How does a protein grip a surface where oily and charged groups lie side by side? Nonpolar side chains favor being covered, while charged ones give up their water at a cost unless a partner replaces it. A site on a bacterial DUF4911 domain-containing protein poses this problem, with aromatic and aliphatic residues set among acidic ones on its helices and loops.

Target sequence: MIFKLIDDNKKVKMVKKYYKLKRKDISIIQFIIEGYEGMATVTTTDPRAAIIQVSIIPDFLSEIKNVINDLKNKYQMEEINYPEKQQQV

Starting nanobody (VHH): QVQLVESGGGSVQAGGSLRLSCAASGNTSSIQTMGWFRQGPGKEREGVASITTRFDITYYTDSVKGRFTISQDNAKNTIYLQMNSLKPEDTAMYFCAGARRMPFVGRGPSRFDYWGRGTQVTVSS

The two are predicted to dock like this:
Amino acid sequence: MIFKLIDDNKKVKMVKKYYKLKRKDISIIQFIIEGYEGMATVTTTDPRAAIIQVSIIPDFLSEIKNVINDLKNKYQMEEINYPEKQQQV
Amino acid sequence: QVQLVESGGGSVQAGGSLRLSCAASGNTSSIQTMGWFRQGPGKEREGVASITTRFDITYYTDSVKGRFTISQDNAKNTIYLQMNSLKPEDTAMYFCAGARRMPFVGRGPSRFDYWGRGTQVTVSS
Repeated sequence: MIFKLIDDNKKVKMVKKYYKLKRKDISIIQFIIEGYEGMATVTTTDPRAAIIQVSIIPDFLSEIKNVINDLKNKYQMEEINYPEKQQQV
Repeated sequence: QVQLVESGGGSVQAGGSLRLSCAASGNTSSIQTMGWFRQGPGKEREGVASITTRFDITYYTDSVKGRFTISQDNAKNTIYLQMNSLKPEDTAMYFCAGARRMPFVGRGPSRFDYWGRGTQVTVSS
């Protein structure tokens, strides 16, 4: 729908998922996920509450989900519903 | 340089199990990902499973999920592939591979830097 037409950076609609972490783990989890070059990006949506957005290229969704499932075995990561707001990208 | 040596291949009947090993030697500190590829007769080499050596994060292609398990012993610079519930379509030459980065085996072999000679797995019906 309009998401494919609006996402000019990738020409595809990104899949966005949100997680609550421990604050101390944001850097290592971002490092690990973004180590899979060109598949997903991590943005800290709320640094005080330690909420991150993982923006996933749809073609790599299964791979990134697998990485996240393994990370949940090693870190406290809770998937949350996070309504997007204009101030957060 | 890096040398990868596979072992554990062989012949089994469908439903059986095999355990492959891949020992790495040489400049192994440069390896961030190790994994397994396979190549059946007349087919292109395809990814099977991988593990990041530092973070112990695993990846499997859909055709082997739930049946194959990749693991590592960092003290021995060795990875393993436990293959259960084997099917005739799993018949292939299995290659150990290593990468200086963190590629997914499902994206093909081009991002992998180091390769073993392979070990044959044959699954009869």

All structures and binding effects here come from computer modelling rather than measurement. Residues are numbered sequentially along each chain, not by an antibody scheme. Every swap is in the nanobody, and each trial is built on and compared with the template, the best design so far. The first template is the starting nanobody, which has no reliably modelled position on the target.

Trial 1. What happens with D56->E in CDR2 and R107->I in CDR3?

Prediction: Modelled affinity falls. One swap lengthens an acidic side chain, and the other replaces a positive charge with a branched hydrocarbon. Neither design docks convincingly, so no contacts explain the drop, and both swaps are discarded.

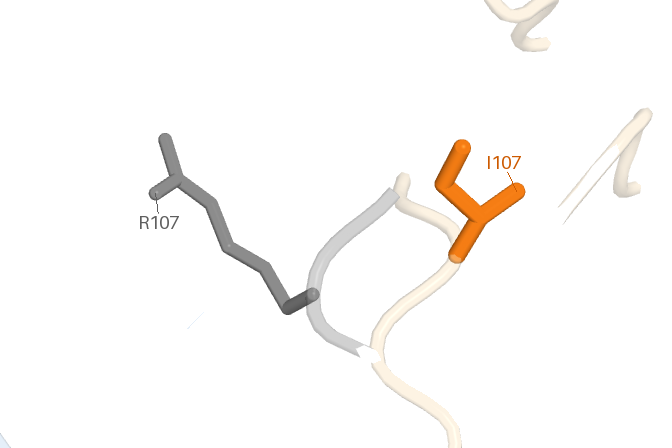
R107->I, with the old binder laid onto the new pose and no target residue near enough to draw; close-ups show old side chains in gray, new ones in orange and target residues in blue. These views use one predicted model apiece and draw its polar contacts as dashes; the discussion ignores those that don't recur across predictions.

Trial 2. How does I57->N in CDR2 affect binding?

Prediction: The variant is expected to be a weaker binder. Asparagine puts a polar amide in place of a nonpolar side chain of similar size. Losing that oily surface may matter, but the placement is too uncertain to tell. I57 stays.

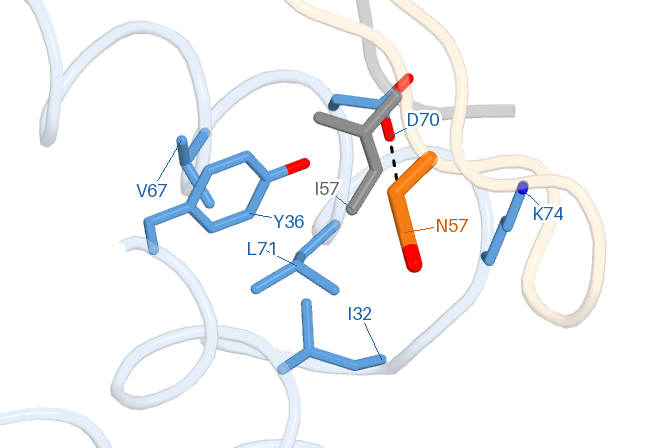
I57->N, shown with target residues including I32, V67, D70 and L71.

Trial 3. What does F55->Y in CDR2 do?

Prediction: The swap is predicted to diminish binding. It keeps the aromatic ring and adds a hydroxyl, but with no dependable pose before or after, the cause is unclear. The template is unchanged.

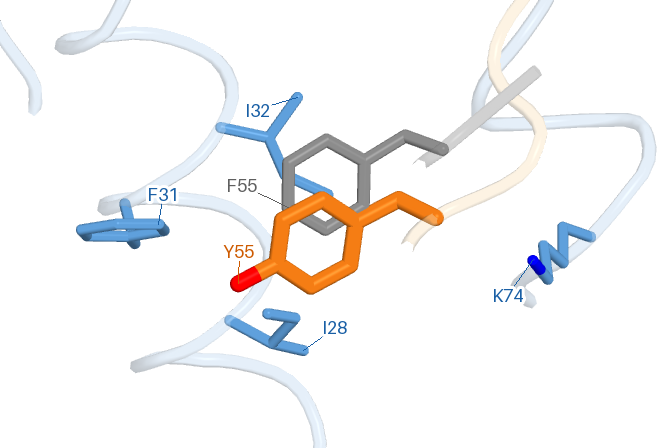
F55->Y, shown with target I28, F31, I32 and K74.

Trial 4. What follows from R101->K and R107->K in CDR3?

Prediction: The modelled interface deteriorates. Both positive charges survive, though lysine offers fewer hydrogen-bond donors than arginine. The docking remains unresolved and cannot show whether that matters. Both arginines stay.

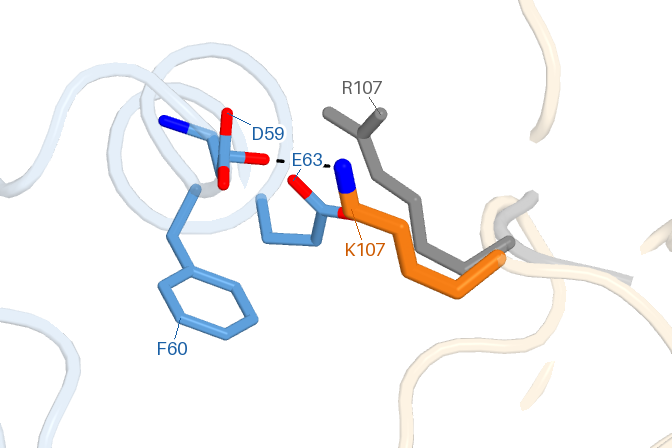
R107->K, with the old binder laid onto the new pose, shown with target D59, F60 and E63.

Trial 5. How does the nanobody fare with F55->M in CDR2?

Prediction: Predicted affinity falls. Methionine is still nonpolar, but it is a flexible chain where phenylalanine is a flat ring. Again there are no trustworthy contacts to compare, and F55 remains.

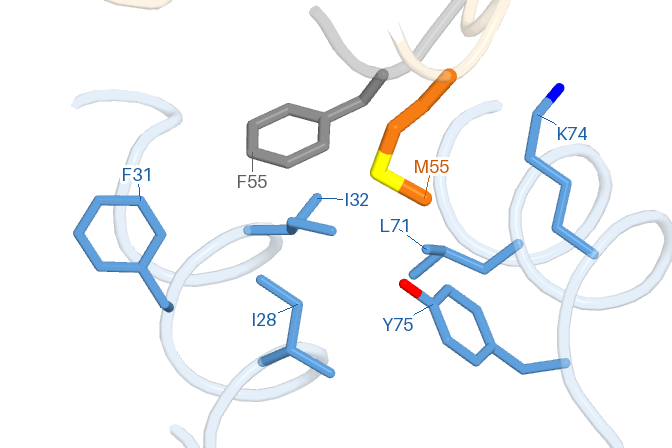
F55->M, shown with target residues including F31, I32, L71 and K74.

Trial 6. What is the effect of F104->Y in CDR3?

Prediction: The swap is predicted to destabilize the complex. The ring gains a polar tip, but the nanobody still finds no settled position, leaving the result unexplained. The starting design remains the template.

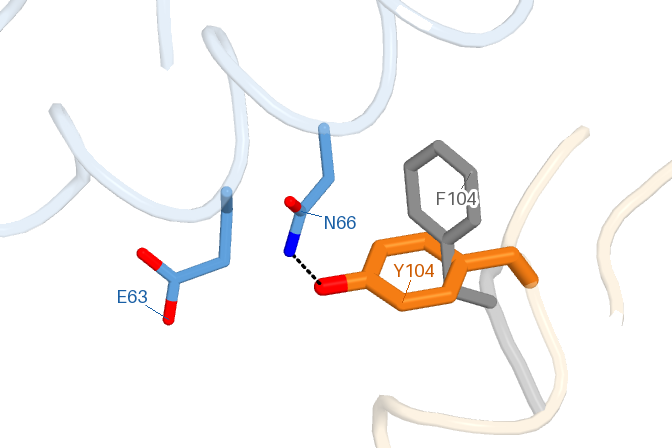
F104->Y, with the old binder laid onto the new pose, shown with target E63 and N66.

Trial 7. What happens with T58->H in CDR2?

Prediction: Predicted affinity rises sharply. The nanobody now takes up a well-defined pose. H58 lies against the target's D70 and hydrogen-bonds to it, while its backbone bonds to the target's N66 and D70. An imidazole is a plausible partner for a carboxylate, although the backbone bonds suggest that seating this stretch of the nanobody against the helix may matter as much as the side chain does. This variant becomes the template.

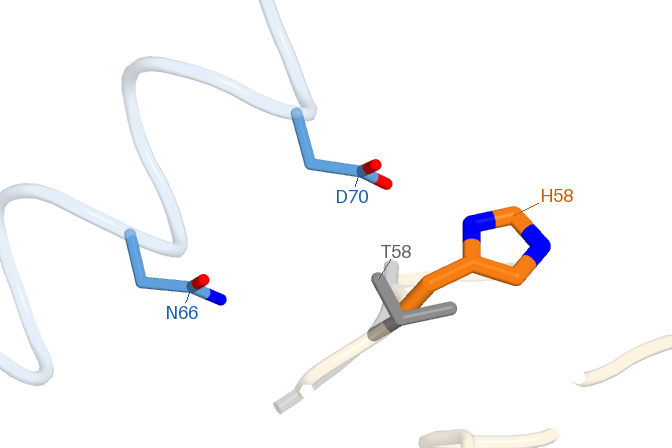
T58->H, shown with target N66 and D70.

Trial 8. What do P103->G and F104->V in CDR3 do together?

Prediction: The pair is predicted to boost binding. P103 had no lasting contact, and G103 only grazes the target's Y36. F104 covered the target's Y36, M39, E63 and V67, whereas the smaller valine reaches just Y36 and E63.

Other contacts shift too. The nanobody's Y60 gains a backbone hydrogen bond to target N66. Its R107 gives up salt bridges to target D59 and E63 and a bond to the D59 backbone, instead bonding to the backbone of target E37 and resting on M39. Glycine's flexibility may let the loop settle differently, but neither swap can be credited alone. Both enter the template.

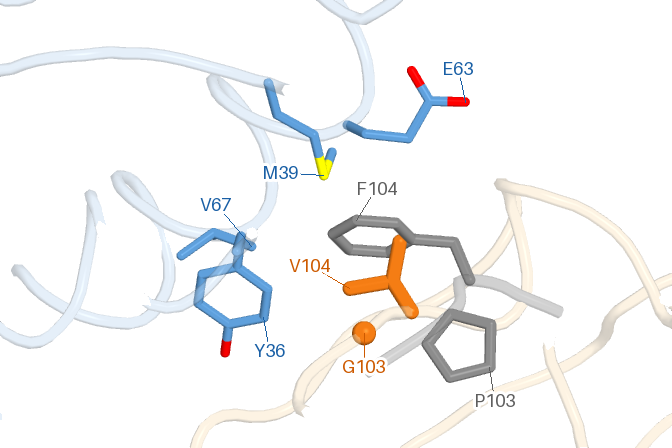
F104->V and P103->G, shown with target Y36, M39, E63 and V67.

Trial 9. How do R101->N and M102->S in CDR3 affect the complex?

Prediction: They are predicted to destabilize it severely. In the template, R101 forms a salt bridge with the target's E37, and M102 lies over the target's G35 and Y36. The short, neutral replacements offer neither the charge nor the nonpolar reach, and the defined pose disappears. Either loss could be responsible, and neither swap is kept.

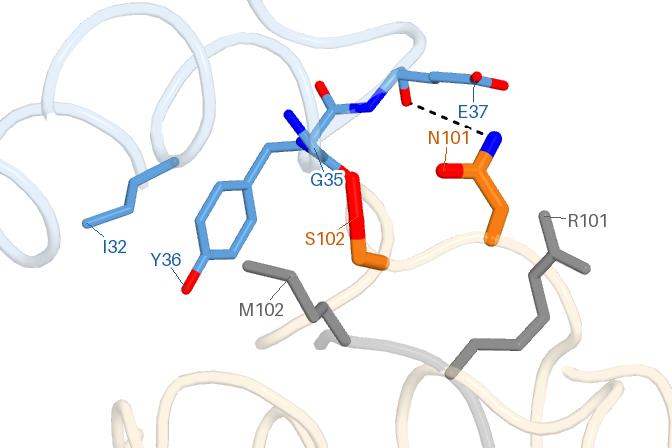
M102->S and R101->N, shown with target I32, G35, Y36 and E37.

Trial 10. What comes of T52->S and F55->S in CDR2, with R101->F in CDR3?

Prediction: This variant is expected to be a far weaker binder. T52 both hydrogen-bonds to and leans on the target's Y36, F55 nestles against target F31 and I32, and R101 pairs with target E37. The serines remove nonpolar surface, and phenylalanine cannot form a salt bridge. The variant no longer docks reliably, though the damage cannot be divided among the three swaps. The template stands.

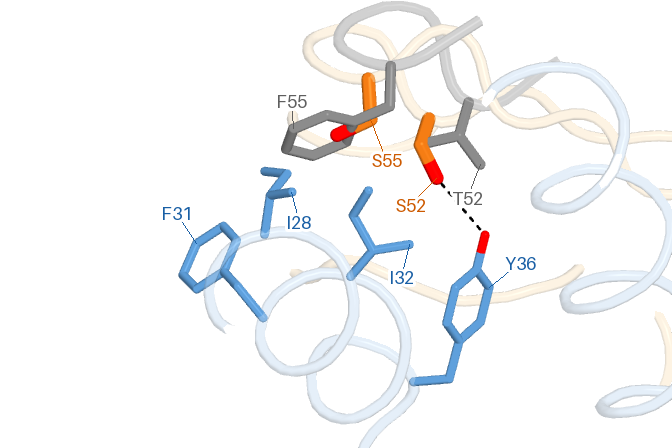
F55->S and T52->S, shown with target I28, F31, I32 and Y36.

Trial 11. What results from H58->P in CDR2, with V104->F and G106->D in CDR3?

Prediction: The modelled interface improves. P58 loses histidine's contacts with the target's D70 but makes a backbone hydrogen bond to target N66, so histidine itself is evidently dispensable. F104 again spans the target's Y36, M39, E63 and V67, extending valine's smaller footprint. Where G106 only brushed target E63, D106 presses against it, bringing two negative charges close.

Elsewhere, the nanobody's F55 gains a backbone bond to target K74, its I57 trades contact with target L71 for D70, and its R107 switches from the backbone of target E37 to that of D59. Its Y60 loses the bond to N66. Broader packing and a stiffer CDR2 might outweigh the charge repulsion, but no swap is tested alone. All three join the template.

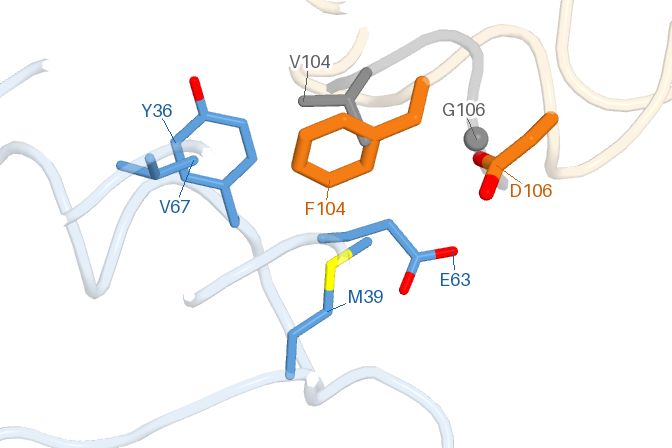
V104->F and G106->D, shown with target Y36, M39, E63 and V67.

Trial 12. What happens with F55->Y and D56->Y in CDR2?

Prediction: Predicted affinity falls steeply. In the template, F55 sits against the target's F31 and I32, and the backbones of both F55 and D56 bond to target K74. The variant has no dependable pose. A hydroxyl may suit that oily patch poorly, in keeping with trial 3, or a bulky ring at 56 may disturb the loop. Both swaps are dropped.

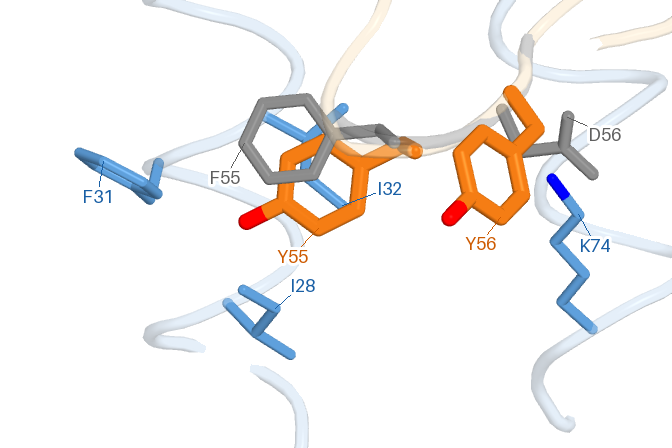
F55->Y and D56->Y, with the variant laid onto the earlier design's pose, shown with target I28, F31, I32 and K74.

Trial 13. How does the design fare with F55->P in CDR2, plus F104->I and D106->E in CDR3?

Prediction: The modelled interface deteriorates badly. The swaps remove the ring facing target F31 and I32, remove the ring spanning target Y36, M39, E63 and V67, and lengthen the acid beside target E63. The docking becomes uncertain. Since valine at 104 was tolerated in trial 8, losing that ring may not be the whole explanation. The template is retained.

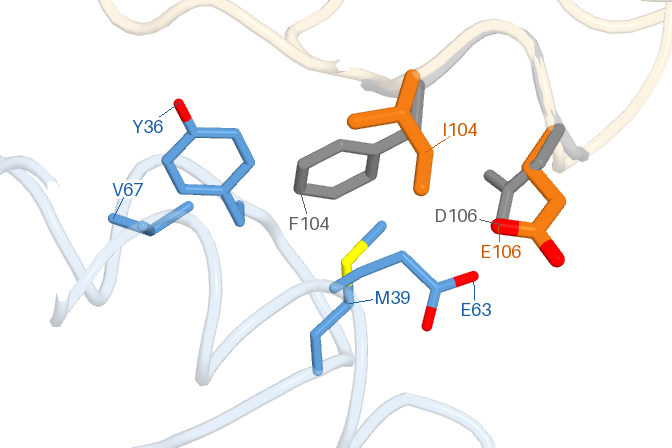
F104->I and D106->E, with the variant laid onto the earlier design's pose, shown with target Y36, M39, E63 and V67.

Trial 14. What is the effect of R54->V and Y59->G in CDR2?

Prediction: The swaps are predicted to diminish binding greatly. R54 rests on the target's F31, and Y59 lies along target E63 and N66. Valine lacks arginine's reach and glycine has no side chain, so lost packing at either spot could explain why the variant has no settled pose. Neither is carried forward.

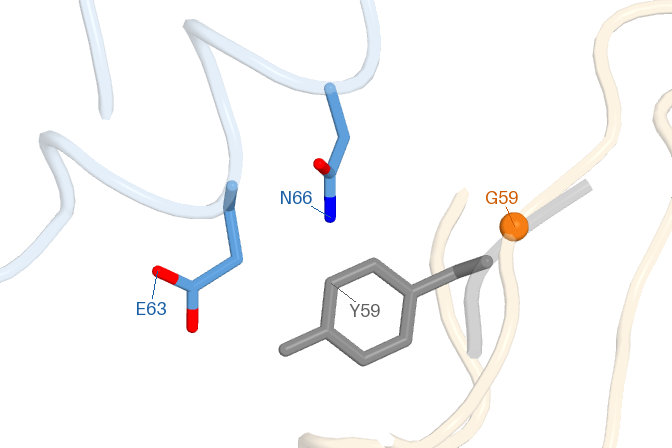
Y59->G, shown with target E63 and N66.

Trial 15. What does G103->E in CDR3 do?

Prediction: Predicted affinity is essentially unchanged. Glycine skims the target's Y36, and glutamate merely skims target M39. The position seems peripheral enough to accept a charge without gaining from it. The template keeps G103.

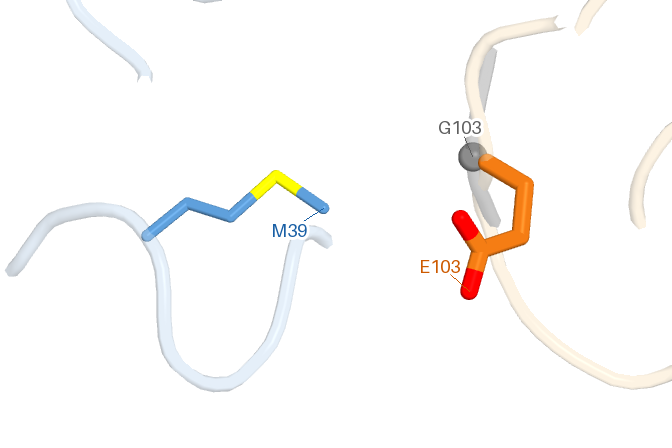
G103->E, shown with target M39.

Trial 16. What follows from F55->W and D56->W in CDR2, with G103->M in CDR3?

Prediction: A much weaker binder is expected. W55 still meets the target's F31 and I32, but the backbone bonds from positions 55 and 56 to target K74 are gone. W56 makes only glancing contact with target D70, and M103 loses glycine's faint touch on target Y36. The larger rings may push CDR2 out of place, though the swaps are not separated. None is kept.

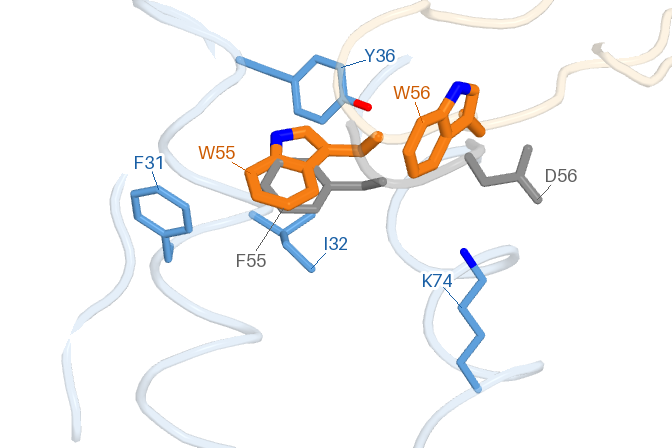
F55->W and D56->W, shown with target F31, I32, Y36 and K74.

Trial 17. How do T52->V and I57->E in CDR2 affect binding?

Prediction: Modelled affinity drops a long way. Valine resembles threonine in shape but lacks the hydroxyl for a hydrogen bond to the target's Y36. I57 lies against target V67 and D70, where glutamate would put a charge beside both a hydrocarbon and another acid. Either mismatch could account for the loss of a defined pose. The template stays.

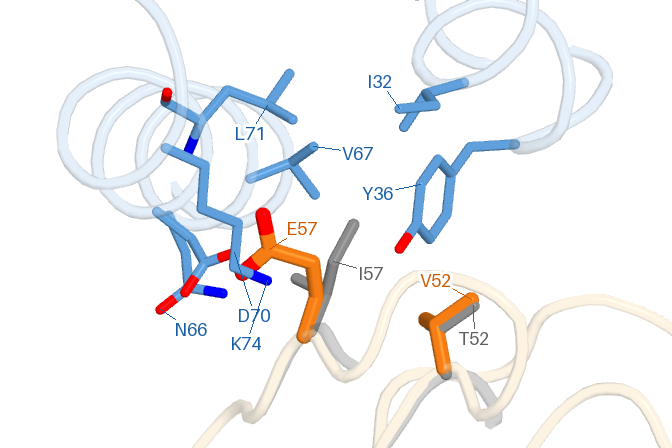
I57->E and T52->V, with the variant laid onto the earlier design's pose, shown with target residues including Y36, V67 and D70.

Trial 18. What happens with R54->W in CDR2 and D106->K in CDR3?

Prediction: The pair is predicted to destabilize the complex strongly. K106 turns the like-charge encounter with target E63 into a salt bridge, but W54 scarcely reaches the target's F31, on which R54 rested. The nanobody's P58 and Y59 lose their contacts with target N66, and its R107 loses the bond to the backbone of target D59 while gaining contact with M39. The new ion pair apparently cannot offset these losses, and the responsible swap is not isolated. Both are discarded.

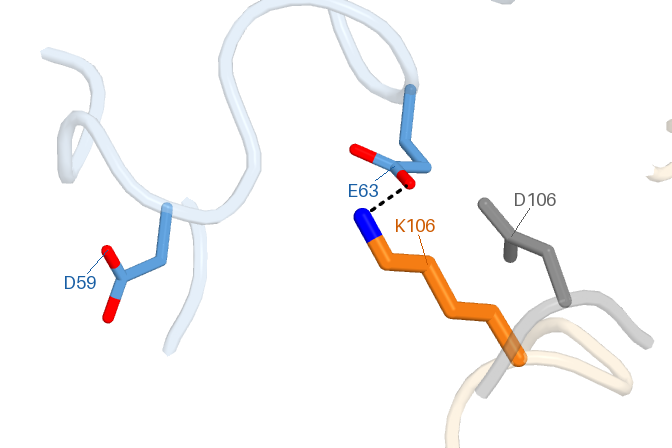
D106->K, shown with target D59 and E63.

The best design overall is the template from trial 11. It differs from the start by T58->P, P103->G and G106->D, has a confidently modelled interface, and is predicted to bind far more strongly.

Final nanobody: QVQLVESGGGSVQAGGSLRLSCAASGNTSSIQTMGWFRQGPGKEREGVASITTRFDIPYYTDSVKGRFTISQDNAKNTIYLQMNSLKPEDTAMYFCAGARRMGFVDRGPSRFDYWGRGTQVTVSS

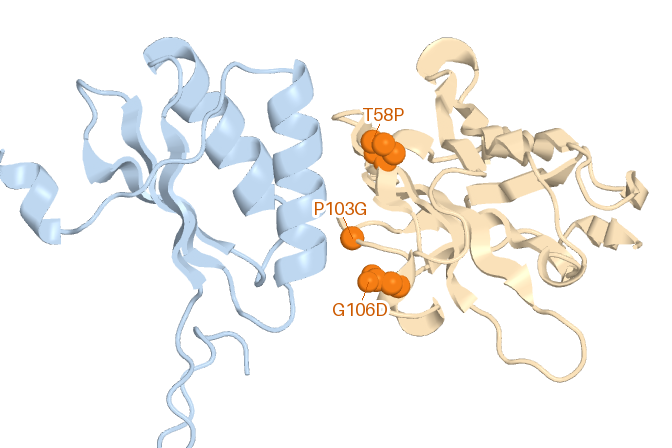
The whole final complex, with the target in pale blue, the binder in pale orange and the side chains that differ from the start as orange spheres.

For this target, the predictions favor nonpolar packing flanked by hydrogen bonds and salt bridges. In CDR2, that means phenylalanine at 55 against target F31 and I32, a long arginine at 54 over F31, and threonine at 52 to bond with target Y36. A nonpolar isoleucine at 57 meets target V67, and tyrosine at 59 lies along target E63 and N66. The backbone also counts, bonding to target K74 from positions 55 and 56 and to N66 from 58, where histidine and proline both feature in improved designs.

In CDR3, the favored design covers target G35 and Y36 with M102, and target Y36, M39, E63 and V67 with F104. Arginines answer the acids: R101 pairs with target E37, while R107 pairs with target D59 and E63 and rests on F60. Position 103 accepts glycine or glutamate, and the best charge at 106 remains unsettled.

The predictions argue against replacing F55, making 57 polar, putting large rings at 56, removing the charge at 101, or shrinking the side chains at 54, 59 and 102. Most of these warnings come from combined swaps, so they apply more firmly to the combinations than to any single position.